# Replacements in a nanobody against a Hyphomicrobium GFA family protein

The target was a GFA family protein from unclassified Hyphomicrobium.

Target sequence: MADAFASGGCLCGEVTFTAAAPPIVMSQCHCTDCQRVSGGGHLSVARFKRDDIAIKGQPKTHAIRADSGNVITRHFCPTCGSRLFSETTGRPGIIGVMAGAFDDNSWFQPEMIIFKRSQPLWDITTCDVPGYQTLPPPI

Starting nanobody, numbered sequentially along the chain: QVQLQESGGGLVQPGGSLRLSCAASGSISRLNMMGWYRQPPGKQREWVATITRSGRLIYADSVKGRFAISRDNAKNTVYLQMNDLKPEDTAVYYCNALRLGVSSWGQGTQVTVSS

Here is the predicted structure of the unmutated complex.
Amino acid sequence: MADAFASGGCLCGEVTFTAAAPPIVMSQCHCTDCQRVSGGGHLSVARFKRDDIAIKGQPKTHAIRADSGNVITRHFCPTCGSRLFSETTGRPGIIGVMAGAFDDNSWFQPEMIIFKRSQPLWDITTCDVPGYQTLPPPI
Amino acid sequence: QVQLQESGGGLVQPGGSLRLSCAASGSISRLNMMGWYRQPPGKQREWVATITRSGRLIYADSVKGRFAISRDNAKNTVYLQMNDLKPEDTAVYYCNALRLGVSSWGQGTQVTVSS
Repeated sequence: MADAFASGGCLCGEVTFTAAAPPIVMSQCHCTDCQRVSGGGHLSVARFKRDDIAIKGQPKTHAIRADSGNVITRHFCPTCGSRLFSETTGRPGIIGVMAGAFDDNSWFQPEMIIFKRSQPLWDITTCDVPGYQTLPPPI
Repeated sequence: QVQLQESGGGLVQPGGSLRLSCAASGSISRLNMMGWYRQPPGKQREWVATITRSGRLIYADSVKGRFAISRDNAKNTVYLQMNDLKPEDTAVYYCNALRLGVSSWGQGTQVTVSS
């Protein structure tokens, strides 16, 4: 595999991907949708330019309209159920990749933790990064 | 917002070496990722090397073993040591920093490897 920053895939191996360049943002989210999607107390996501991610295999999708009016599309392996990617119409050209889907995720370091108001008491995070009750201020 | 300024580019013969520097306007010790990209003539910008906050070093396969990224937090500077340079390394080299979801880019420094 030439010139890949990282690679990964689902549990069963039927869906794989490579990232040609580093992520543009890394975060953790504790909102209740992210808890349901991850099956834990938060979702850990690295976001990339869509053009940097090459996908092999046929992930299935599920799309939901968020309160903002944006459509959030989540991608998962239809065979093993692994959650892999997310996209939103609110960030065109950007794809989120679940941190747990990478073969080696030792580079993953969240820059922010969002929706802390929904963080369960049992879900303790140790990252020394800005935390927000909902979302960070616009940049 | 972090401002970045590259230096150290120039003309070098094949097999030669150059060291690029990227000076930042503020502290770099807490930035999750800094790195180098390059844009060869007539091609799209491509990733070269990354250093993470924890000090992990990650390289594109085309430069592994020849290039070394490093940083000096006291000087707020990231370096790219480029050895065994080849004509295909000719490009404008850009420094990049990621802070709170915002990428900052320098203006670039030209590296030319004559053949």

All structures and binding effects here were model predictions, and experiments might show otherwise.

1. With N to A at position 32, R to L at position 56 and S to E at position 103, the binder was predicted to bind better. L56 gave up a salt bridge to target D104 and a hydrogen bond to S106, resting against S106 and W107 instead. E103 gained a salt bridge to target K49, while A32 lost a hydrogen bond to the target's Q109 backbone. The new nonpolar contact and charge pair plausibly outweighed the losses, though no replacement was tested alone. This mutant became the parent.

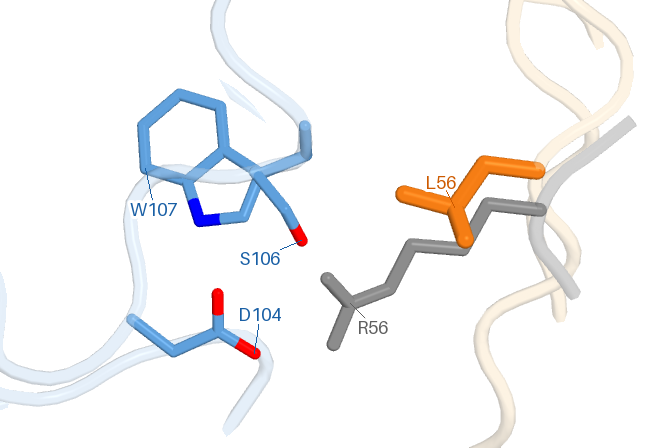
R to L at position 56 beside target D104, S106 and W107, with the old side chain gray, the new one orange and target residues blue. In every panel, a dashed line is a polar contact in that particular model; the text counts only contacts that most of the models share.

2. With R to K at position 53 and L to I at position 98, affinity was expected to increase. K53 only grazed target Q109, much as arginine had, and I98 lay against target I24 like the leucine before it. The contacts did not explain the gain. Both replacements were carried forward.

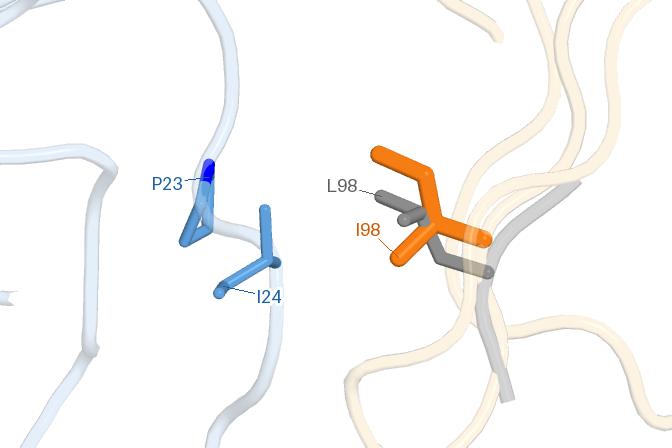
L to I at position 98, with target P23 and I24.

3. Replacing S to A at position 54, I to T at position 58 and G to F at position 101 gave a large predicted affinity loss. No reliable complex emerged. In the parent, I58 touched target F5 and W107, and G101 made a backbone hydrogen bond with target I24. Threonine may have covered the aromatic rings poorly, or phenylalanine crowded the paired backbones.

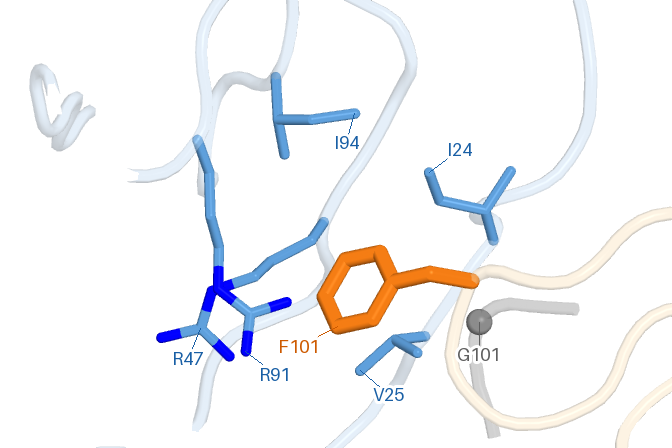
G to F at position 101, with target I24, V25 and I94.

4. The computed effect of I to Y at position 58, L to I at position 100 and G to E at position 101 was strongly unfavorable. The mutant could not be placed with confidence. Branching at 100 or a side chain at 101 might have disturbed the parent's backbone bonds to target E111 and I24.

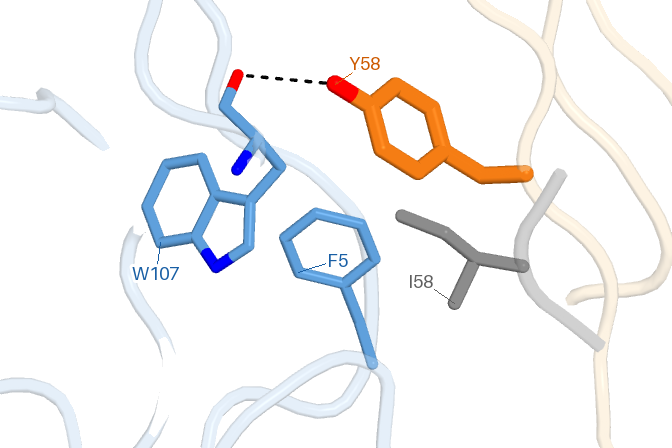
I to Y at position 58, with target F5 and W107.

5. The mutant with A to V at position 32, T to I at position 50 and R to I at position 99 was dropped, with far worse predicted binding. Its pose was uncertain. The parent's T50 sat against target F5 and P22, where a larger residue may not have fitted, but the cause was not isolated.

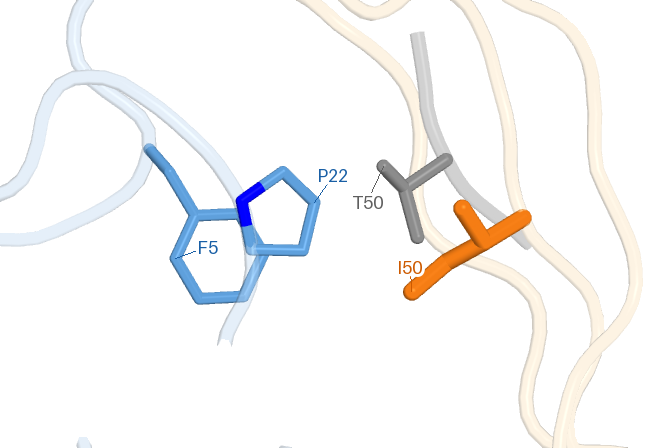
T to I at position 50, with target F5 and P22.

6. As for T to S at position 50, I to W at position 98 and L to N at position 100, modelled binding ended up far worse. No dependable structure resulted. Tryptophan may have been too bulky beside target I24, while serine and asparagine offered less nonpolar surface where the parent met target F5, P22 and E111.

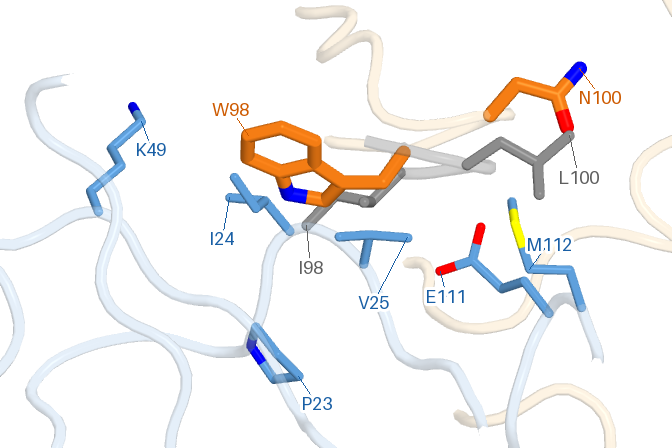
I to W at position 98 and L to N at position 100, with target I24 and E111.

7. Given M to S at position 33, K to L at position 53 and E to W at position 103, affinity was expected to fall sharply. The binding geometry was unresolved. Serine was probably too short to replace M33 against target P22, P23 and M26, and tryptophan could not supply the charge that paired with target K49.

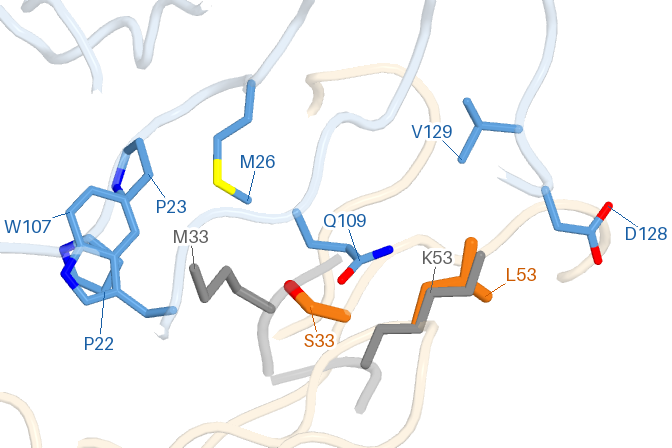
M to S at position 33 and K to L at position 53, with target P23, M26 and Q109.

8. T to V at position 50 and G to S at position 101 led to a large predicted loss. These modest replacements left no trustworthy pose. Valine removed a hydroxyl near target F5 and P22, and serine may have restricted the backbone shape that let G101 bond to target I24. Either could have been responsible.

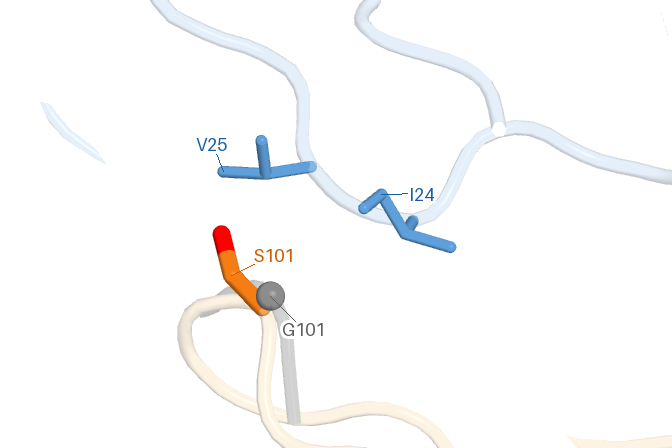
G to S at position 101, laid onto the parent's pose, with target I24 and V25.

9. The computed effect of A to V at position 32, I to P at position 98 and L to R at position 100 was favorable. R100 kept the backbone bond to target E111 and reached the target's C-terminal tail, touching P136 and I139 and hydrogen bonding to the P137 backbone. Arginine's long stem and polar tip seemed suited to that double role. V32 added contact with target Q109, and P98 stayed against target I24, perhaps stiffening the binder's CDR3 loop. All three entered the new parent together.

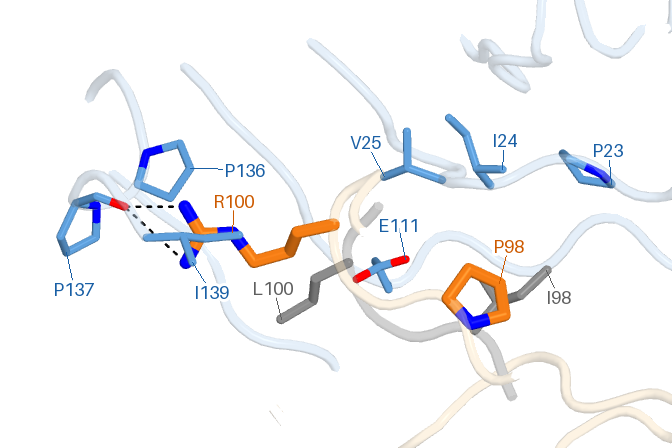
L to R at position 100 and I to P at position 98, with target I24, E111, P136, P137 and I139.

10. The mutant with M to F at position 33, M to L at position 34 and R to L at position 100 was discarded, as it was predicted to bind far worse. F33 added contacts with target F5 and P22, and position 34 stayed off the interface. L100 lay against target I24, V25, I94 and I139, but the CDR3 hydrogen bonds to target E111, P137 and I24 vanished. Extra nonpolar contact apparently did not compensate.

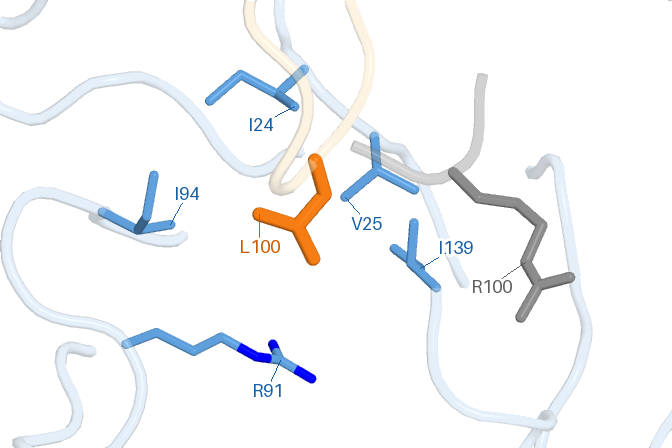
R to L at position 100, with the parent laid onto the new pose, beside target I24, V25, I94 and I139.

11. With M to F at position 33 and R to L at position 100, the binder ended up with far weaker predicted binding. F33 again reached target F5 and P22, but L100 made no lasting contact and G101 lost its bond to target I24. The pair was therefore damaging even without the replacement at 34.

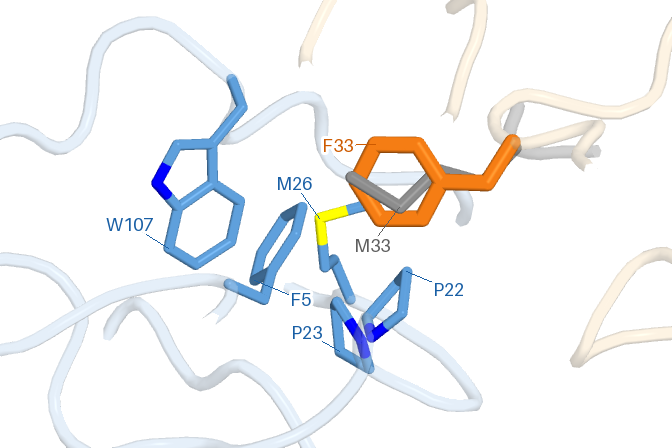
M to F at position 33, with target F5, P22, P23, M26 and W107.

12. With M to F at position 33, P to I at position 98 and R to L at position 100, affinity was expected to decrease. F33 traded target W107 for P22, and L100 lost the target's tail but kept the backbone bond to E111. The loss was milder than in the preceding mutant, which differed only at 98, suggesting that isoleucine accommodated the other two replacements better than proline.

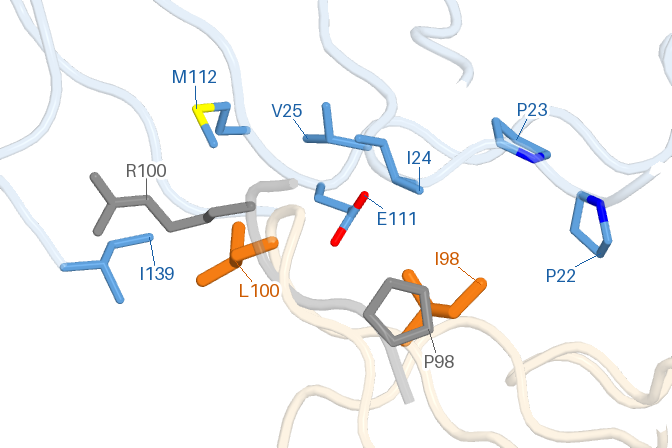
R to L at position 100 and P to I at position 98, with target I24, E111 and I139.

13. R to S at position 30, M to S at position 33 and K to L at position 53 brought a large predicted loss. No credible complex was found. R30 and K53 had made little contact in the parent, so suspicion fell on removing the methionine that spanned target P23, M26 and W107.

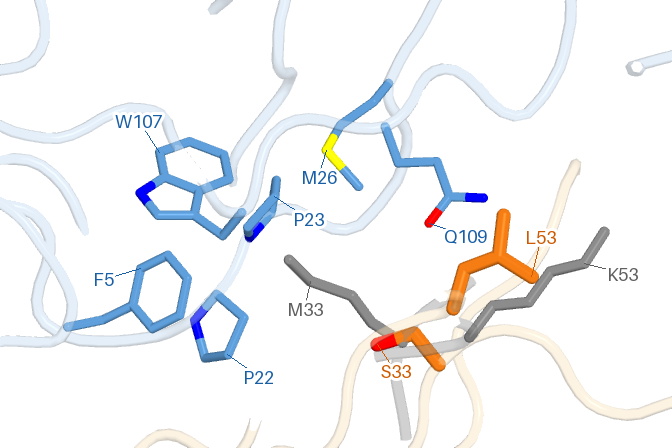
M to S at position 33 and K to L at position 53, laid onto the parent's pose, with target P23, M26, W107 and Q109.

14. The modelled effect of L to R at position 56, P to L at position 98 and R to L at position 100 was strongly unfavorable. All three restored starting residues. R56 regained its hydrogen bond to target S106 without the D104 salt bridge, and L98 still touched target I24. However, L100 let go of the target's tail and G101 switched its bond from target I24 to E111, suggesting a less well seated loop.

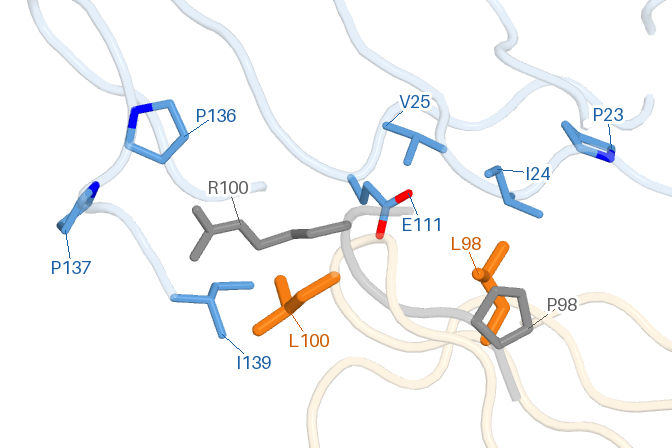
R to L at position 100 and P to L at position 98, with target I24, E111 and P137.

15. The mutant with S to D at position 54, I to N at position 58 and P to F at position 98 was set aside, with far weaker predicted binding. Its placement was unreliable. Polar asparagine probably suited target F5 and W107 less than isoleucine had, and phenylalanine may have strained the fit beside target I24.

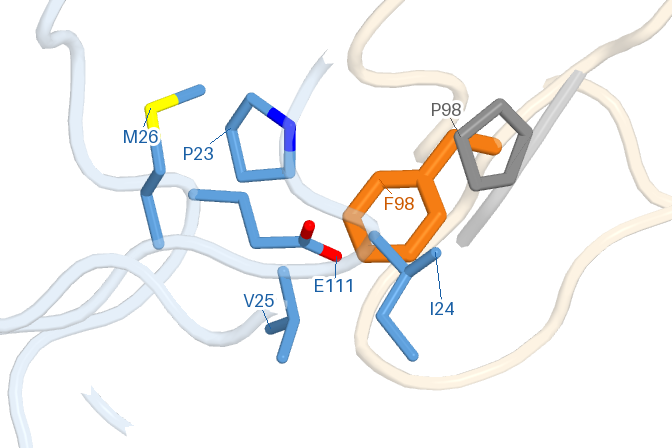
P to F at position 98, laid onto the parent's pose, with target P23, I24 and M26.

16. As for I to W at position 58, P to G at position 98 and E to Y at position 103, predicted binding ended up far worse. No convincing pose emerged. Tyrosine removed the charge facing target K49, glycine left no side chain for target I24, and tryptophan may have crowded target F5 and W107.

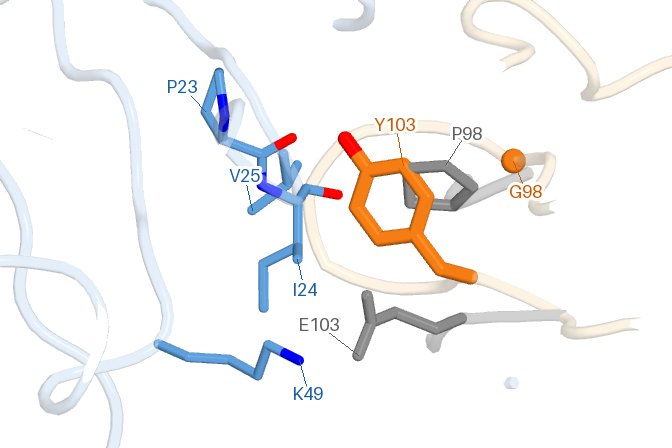
E to Y at position 103 and P to G at position 98, laid onto the parent's pose, with target I24 and K49.

17. Given S to R at position 54, I to Y at position 58 and R to K at position 100, affinity was expected to drop steeply. R54, Y58 and K100 formed new hydrogen bonds to target Q109, S106 and Y132, respectively. Yet K100 left the target's tail for M112, and binder L56 lost target W107. New hydrogen bonds must compete with water, and these may have been worth less than the contacts surrendered.

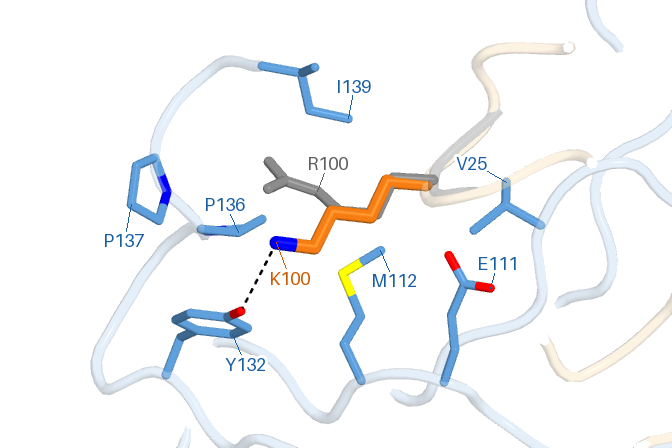
R to K at position 100, with target E111, M112, Y132 and P137.

18. V to L at position 32, I to L at position 58 and P to F at position 98 produced a large predicted loss. L32 exchanged target Q109 for V25 and M26, and F98 stayed on target I24. Binder L58 and M33 both lost target W107, so the altered shapes may have shifted the binder off that ring.

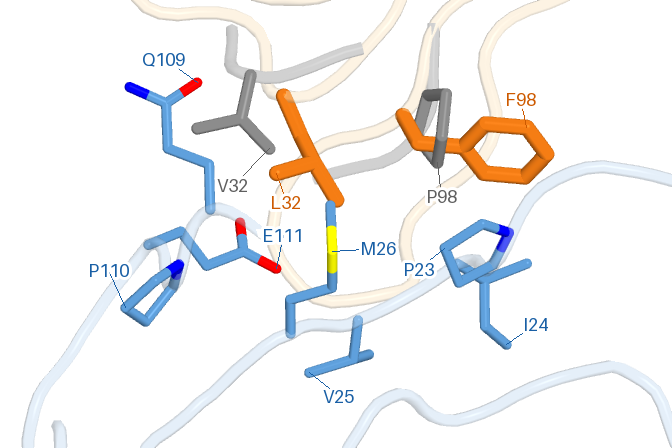
V to L at position 32 and P to F at position 98, with target I24, V25, M26 and Q109.

The best design was mutant 9, predicted to bind far better than the start, with a confidently modelled interface. It carried V32, K53, L56, P98, R100 and E103 in place of the starting residues.

Final sequence: QVQLQESGGGLVQPGGSLRLSCAASGSISRLVMMGWYRQPPGKQREWVATITKSGLLIYADSVKGRFAISRDNAKNTVYLQMNDLKPEDTAVYYCNAPRRGVESWGQGTQVTVSS

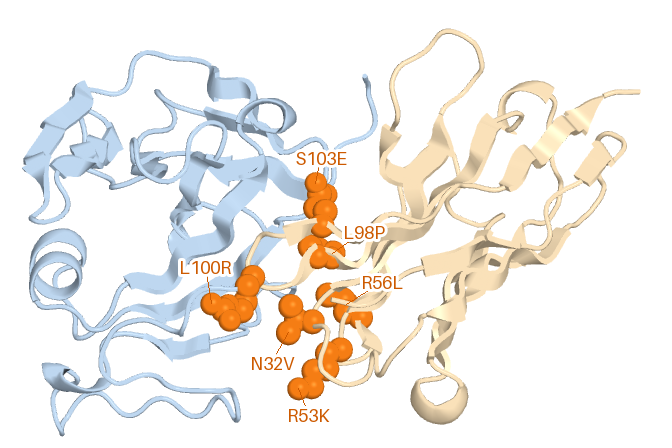
The final complex, with the target pale blue, the binder pale orange and side chains that differ from the start as orange spheres.

The predictions favored a nonpolar center with closely fitted side chains. Binder M33, L56 and I58 gathered around target W107, with M33 also covering target P23 and M26, and I58 target F5. Binder Y37, W47 and T50 lined target A21 and P22, while binder positions 60 to 62 met target D3. Valine at 32 fitted target Q109 and E111, and proline or isoleucine at 98 suited target I24.

In CDR3, the predictions favored arginine at 100 to reach the target's tail, glycine at 101 for backbone pairing with target I24, and glutamate at 103 opposite target K49. They disfavored mutants with aromatic residues at 98 or 103, or with replacements of M33, T50, I58, R100 or G101, even when new contacts appeared. Because every mutant combined replacements, these preferences for single positions remained inferences.